# Fitting a nanobody to an aspartyl protease

This site on an aspartyl protease mixes nonpolar side chains with charged glutamates and exposed backbone. A binder must cover the greasy patches while compensating any polar group that it pulls away from water. All structures and binding effects described here are computed, not measured at the bench.

Target sequence: MATFEWGNVNIRGEVKIELGINDLLSFDVDGIPYSITLDTGTYVTVRELHTSEFVEALSQKVIAQQIPIDVLLGGSLDDQGKVNYIVFNHKNPNGKITNFRGTMKSLIFK

Starting nanobody: QVQLQESGGGLVQPGGSLRLSCAASGFTLSSYFMSWVRQAPGEGREWVSSIYRSGSIIYYADSVKGRFTIARDNVKNTLYLLMDSLKSDDTAVYYCARTDFKSKKVSWGQGTQVTVSS

Residues are numbered sequentially along each chain, not by an antibody scheme. The nanobody's binding loops, CDR1 to CDR3, and its framework residue W47 initially meet the target mostly between V44 and E56. Each candidate is made from the incumbent, the best design so far.

## The CDR2 and CDR3 contacts

Candidate 1 combines Y52L, R53H and Y59H in CDR2. The binder's Y52 hydrogen-bonds to the backbone of target H50 and S52, its R53 forms a salt bridge with target E56, and its Y59 rests on target H50 while bonding to the L73 backbone. Predicted binding is greatly reduced. No reliable pose emerges, plausibly because several polar anchors disappear together.

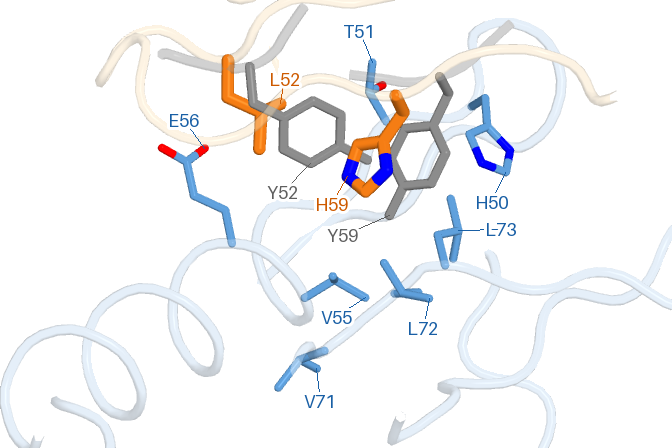
Y59H and Y52L are shown with old side chains in gray, new ones in orange, and target residues including H50, E56 and L73 in blue. The close-ups each come from a single predicted structure, whose polar contacts are dashed; the discussion ignores those that don't recur across predictions.

Candidate 2 makes S56N, at a CDR2 serine that only grazes target I63. Predicted binding is essentially unchanged, and the incumbent stays. The asparagine finds no lasting partner, suggesting that this edge position contributes little.

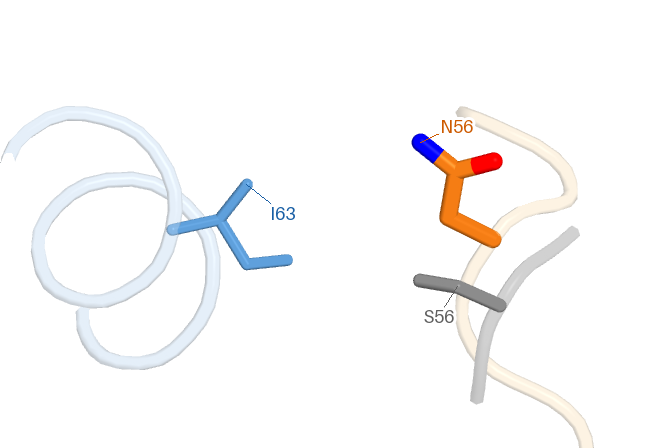
S56N is shown beside target I63.

Candidate 3 pairs Y52F, removing the hydroxyl of the backbone-binding tyrosine, with F101P in CDR3, where phenylalanine covers target V44, V46, T51 and E53. Expected affinity holds about level, and neither edit is kept. F52 still packs but makes no hydrogen bonds, and P101 reaches only target V44 and E53. New contacts elsewhere, including a salt bridge from binder K102 to target E53, may compensate.

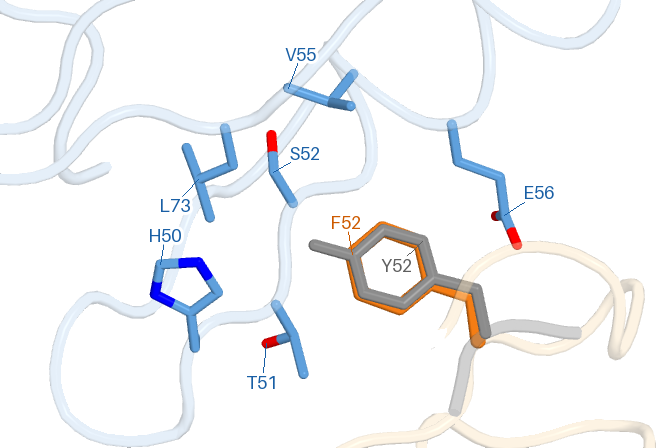
Y52F appears with target residues including T51, S52 and E56.

Candidate 4 carries Y59F and F101M, changing the tyrosine at target H50 and L73 and the ring over target V44 and V46. It is far more likely to bind, by the model, and becomes the incumbent. F59 gives up the backbone bond and nestles against target H50, V55 and L72, while M101 keeps its predecessor's partners. Binder I57 also gains contact with target S59. A ring without a hydroxyl may suit the valine and leucine better, and flexible methionine may fit more easily, but their contributions cannot be separated.

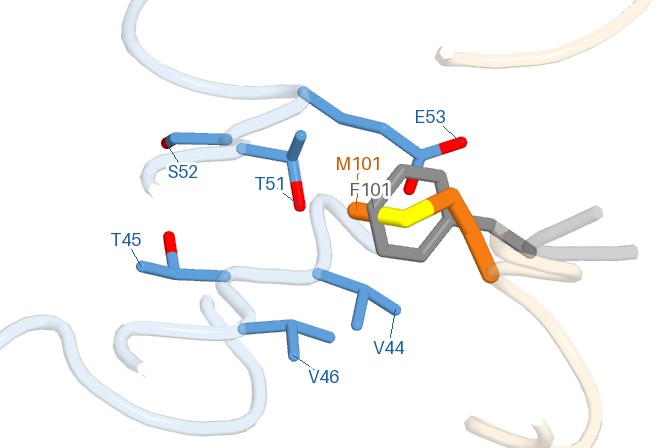
F101M is drawn among target residues including V44, V46, T51 and E53.

Candidate 5 tries I58K, at a CDR2 position with no stable target contact, and V106I, where CDR3 leans on target L49. The model sees little difference in binding, so the incumbent remains. K58 finds no partner and I106 still meets the same leucine, which probably leaves the interface much as it was.

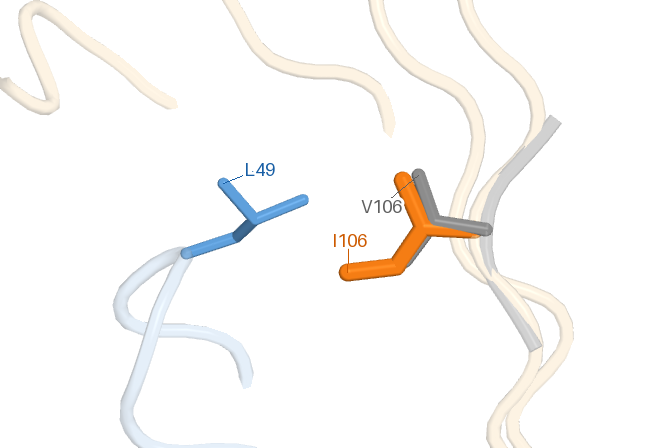
V106I is shown next to target L49.

## The center, around target L49 to E56

Candidate 6 introduces Y52D, S54D and T99V. Besides bonding to backbone, Y52 lies against target T51, V55 and E56. Binder S54 brushes target E56 and Q60, and T99 in CDR3 touches target V46. The edits are expected to reduce affinity sharply. The model cannot place this nanobody with confidence, perhaps because the ring is gone and the new carboxylates repel target E56.

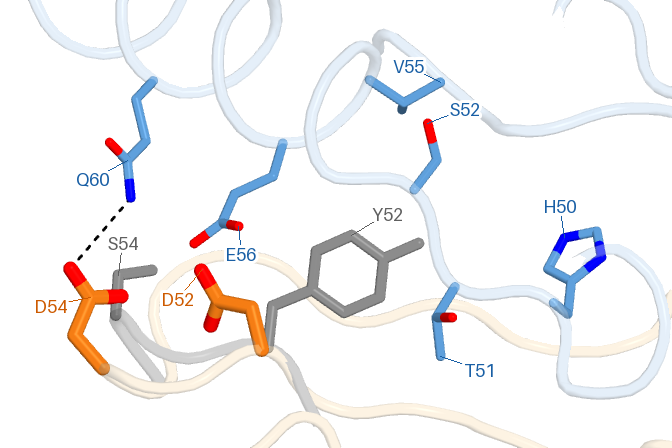
Y52D and S54D appear with target residues including H50, E56 and Q60.

Candidate 7 joins Y52F, at the tyrosine bonded to target H50 and S52, with M101F, at the methionine covering target V44, V46, T51 and E53. Predicted binding falls steeply, and there is no dependable pose to inspect. Losing the hydroxyl, losing methionine's flexibility or both could be responsible. Since candidate 3 tolerates Y52F, its cost may depend on context.

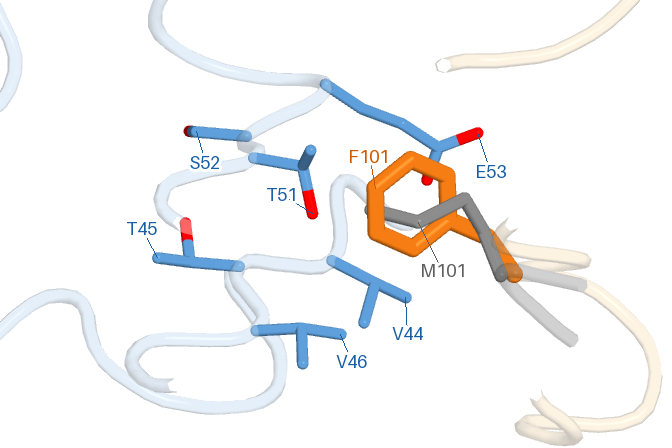
M101F is shown with target residues including V44, V46 and E53.

Candidate 8 makes S50Y and T99F. The binder's serine hydrogen-bonds to the backbone of target L49, and its threonine sits against target V46. By the model, binding is much less likely. No convincing complex forms, and a reasonable guess is that aromatic rings overfill the space these small residues occupy.

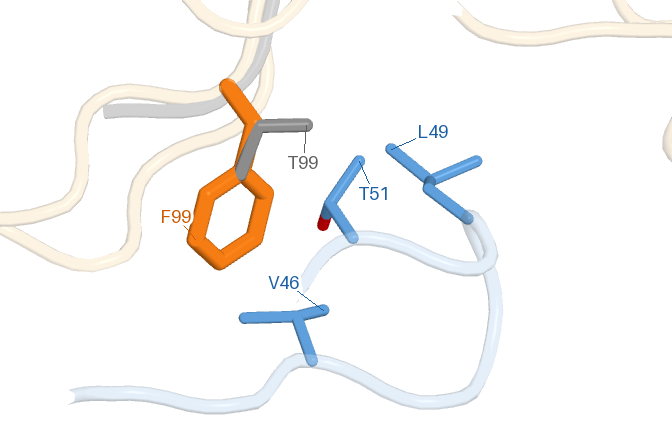
T99F is shown near target V46, L49 and T51, with the variant overlaid on the incumbent's pose.

Candidate 9 combines S35G, Y52R and F59N. S35 in CDR1 lightly touches target L49 and T51, while binder Y52 and F59 together cover target H50, T51, V55, E56 and L72. Expected affinity drops a long way. The pose is uncertain, but replacing both rings with polar side chains probably removes much of the packing.

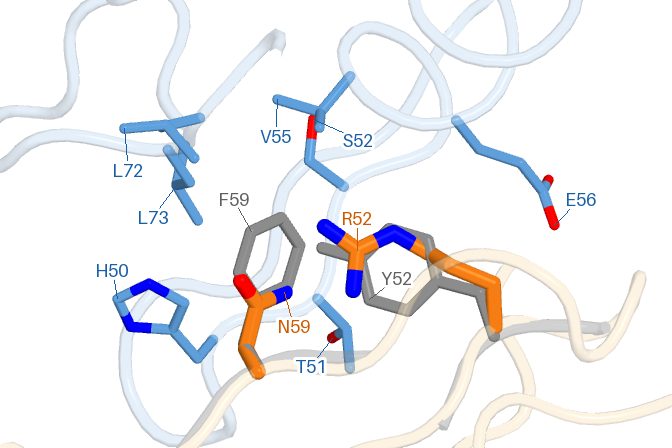
Y52R and F59N are superimposed on the incumbent's pose, near target residues including H50, V55, E56 and L72.

## The flanks, from target E14 and L49 to L72

Candidate 10 brings S56T, K104R and V106I, at residues that respectively skim target I63, lie on V44 and lie on L49. Predicted binding is improved, and all three edits pass into the new incumbent. R104 in CDR3 keeps target V44 and adds packing and a salt bridge with E14, while binder M101 gains target S52. T56 and I106 retain the old contacts. Arginine's longer reach and broad charged tip offer a plausible explanation, although that edit is not tested alone.

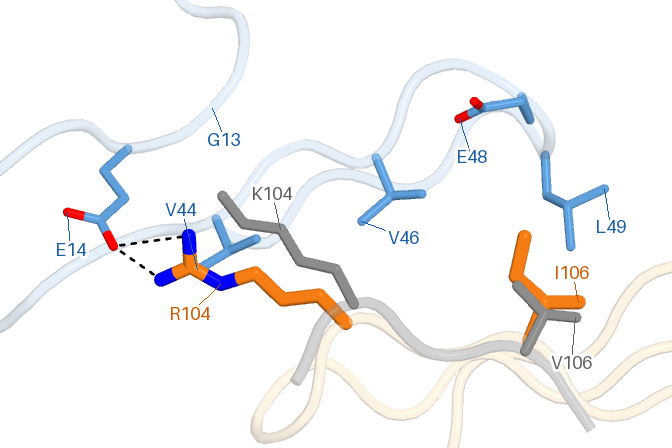
K104R and V106I appear with target residues including E14, V44 and L49.

Candidate 11 makes only S50N, at the serine bonded to the target's L49 backbone. This edit is expected to reduce affinity. Asparagine keeps that bond and adds one to the backbone of target H50, but binder W47 loses its bond to target L49, F59 leaves target H50, and M101 leaves target S52. The larger residue seems to gain a hydrogen bond at its neighbors' expense.

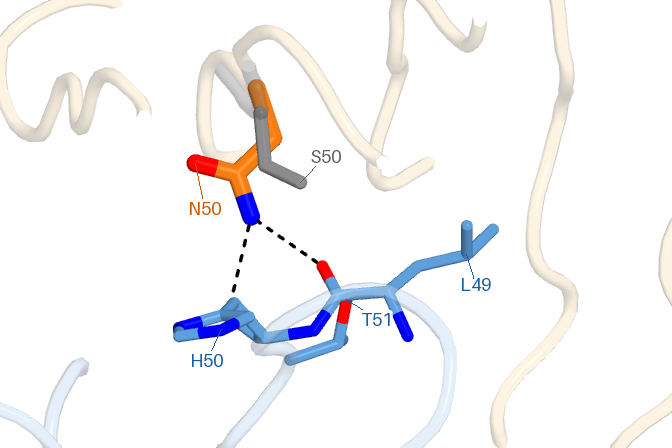
S50N is drawn beside target L49, H50 and T51.

Candidate 12 tests F59L, replacing the ring that spans target H50, V55 and L72. The model finds it far less likely to bind. Of those partners leucine retains only H50, and binder M101 loses target S52. Being hydrophobic is apparently not enough here: the position seems to need phenylalanine's reach and flat face.

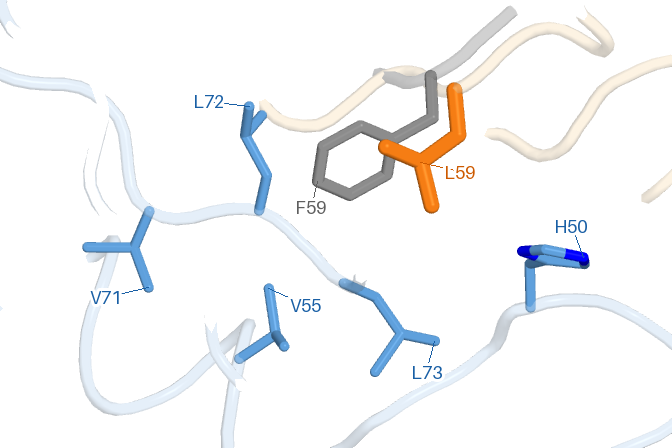
F59L is shown with target residues including H50, V55 and L72.

Candidate 13 applies I106F to the isoleucine resting on target L49. Predicted binding is reduced. The ring reaches target V46 as well as L49, but binder R104 no longer packs against target E14, nor M101 against target S52. The extra bulk probably nudges the rest of CDR3 out of position.

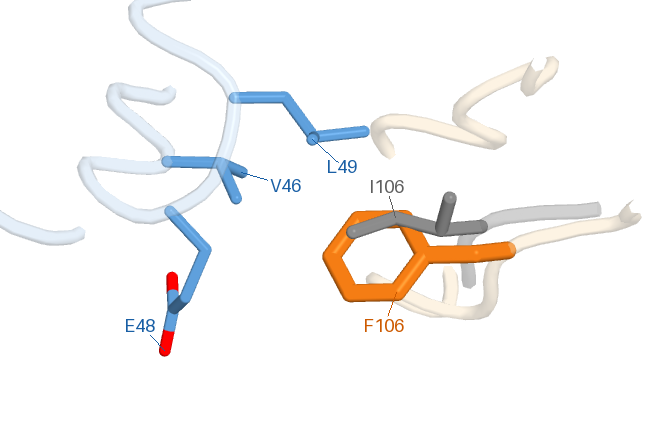
I106F appears alongside target V46, E48 and L49.

Candidate 14 combines Y52G and F59Q, editing the tyrosine bonded to the target's H50 and S52 and the phenylalanine against its H50, V55 and L72. A large loss of affinity is predicted. G52 scarcely reaches target E56, and Q59 packs against target L72 and L73, bonding to the latter's backbone. That bond and closer contact between binder T56 and target I63 appear to be poor compensation for the rings.

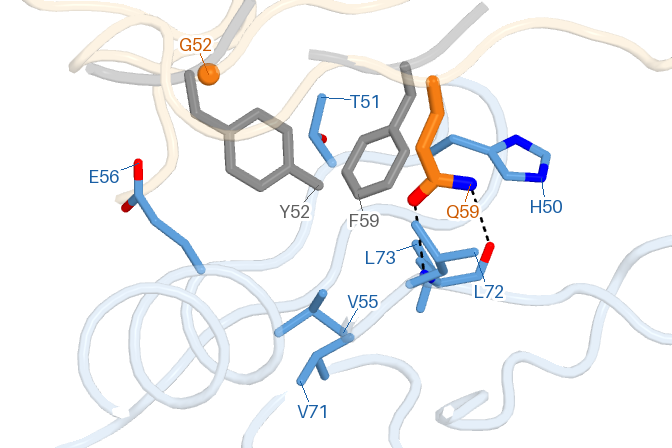
F59Q and Y52G are shown with target residues including E56, L72 and L73.

Candidate 15 carries I57Y and R104K. The isoleucine lies on the target helix at E56 and S59, and the arginine engages target E14 and V44. Binding becomes much less likely, by the model. Y57 extends to target Q60 and I63, bonding to the Q60 backbone, and K104 preserves the salt bridge. However, binder F59 loses target H50 and V55, so the tyrosine may pull CDR2 away from more valuable packing. The lysine could also contribute.

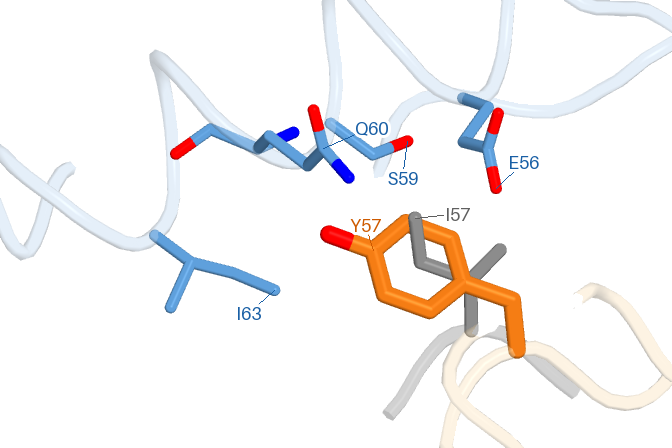
I57Y is drawn with target E56, S59, Q60 and I63.

Candidate 16 makes S35T, Y52F and F59W. In the incumbent, S35 touches target L49, Y52 bonds to the target backbone, and F59 covers target H50, V55 and L72. Predicted binding is severely reduced, with no trustworthy pose. Each edit looks conservative, but added bulk at positions 35 and 59 together with the missing hydroxyl may spoil a close fit.

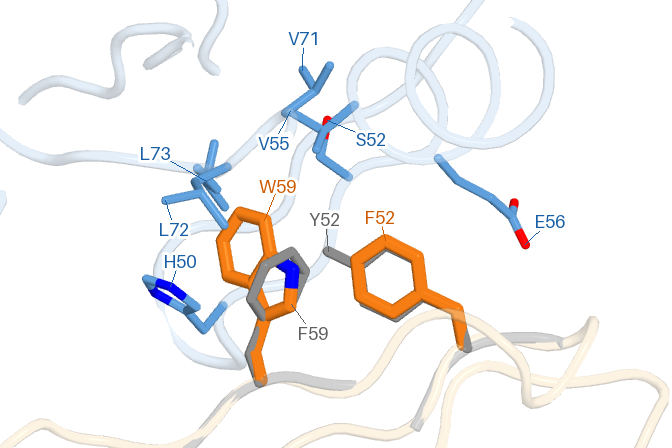
F59W and Y52F appear among target residues including H50, S52, V55 and L72.

## CDR3 and the target strand at V44 to V46

Candidate 17 makes D100E, lengthening an acidic CDR3 residue that has no consistent contact with the target. The edit is expected to enhance affinity, and this candidate becomes the incumbent. E100 has no steady partner either, so its own contacts do not explain the gain. The effect may come through loop shape: binder R104 trades its packing on target E14 for V46 while keeping the salt bridge.

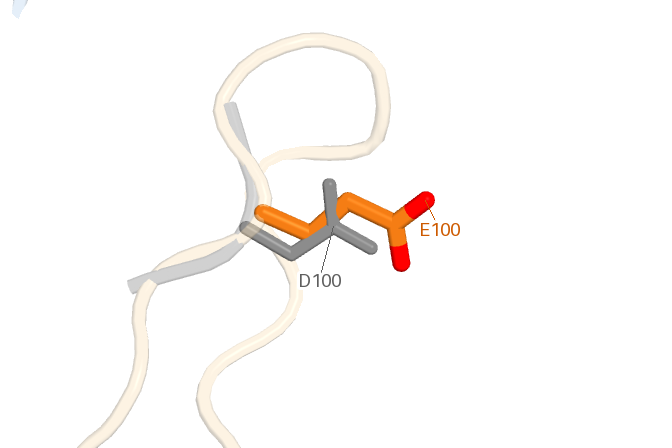
D100E is shown with no target residue near enough to draw.

Candidate 18 pairs T99V with R104E. The threonine touches target V46, while the arginine pairs with target E14, bonds to the G13 backbone and lies across V44 and V46. The model rates binding as less likely. V99 adds target L49 and binder S35 bonds to that residue's backbone, but E104 keeps only target V46. Reversing the charge near target E14 is the probable cause, though the edits are not separated.

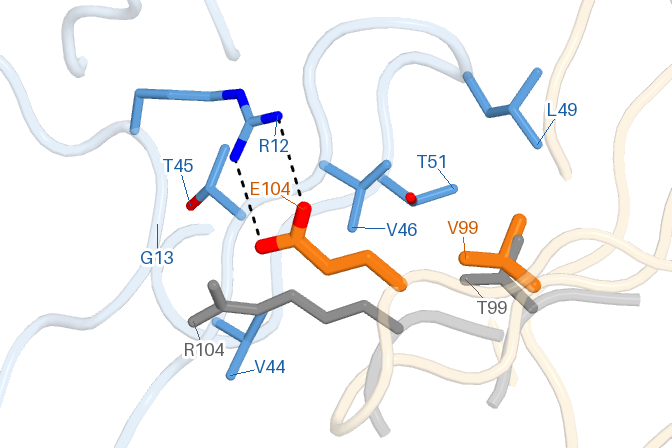
R104E and T99V are shown with target residues including G13, V44, V46 and L49.

## The assembled interface

Candidate 17 is the best design overall and is far more likely to bind than the starting nanobody, by the model. It carries S56T, Y59F, D100E, F101M, K104R and V106I, and its interface is predicted with confidence.

Final nanobody: QVQLQESGGGLVQPGGSLRLSCAASGFTLSSYFMSWVRQAPGEGREWVSSIYRSGTIIFYADSVKGRFTIARDNVKNTLYLLMDSLKSDDTAVYYCARTEMKSRKISWGQGTQVTVSS

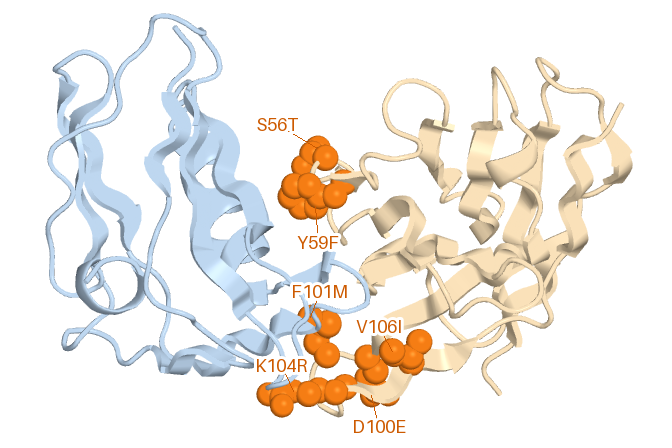
The final complex is shown with the target in pale blue, the binder in pale orange, and side chains that differ from the start as orange spheres.

The predictions favor an aromatic pair in CDR2: tyrosine at 52, to pack on the target helix and bond to the backbone of H50 and S52, and phenylalanine at 59, to span target H50, V55 and L72. Around them, binder F33 and W47 supply further packing, though neither is varied, and small S50 bonds to the target's L49 backbone. Positive charge suits the glutamates, with binder R53 facing target E53 and E56, and R104 facing target E14.

In CDR3, the favored design places methionine at 101 over target V44 and V46, a branched aliphatic residue at 106 on target L49, and glutamate at 100, apparently in an indirect role.

The predictions argue against removing the CDR2 rings, placing acids near the target's glutamates, or adding much bulk at binder positions 50, 57 and 106. On this surface, a new contact appears worthwhile only when the main anchors keep theirs.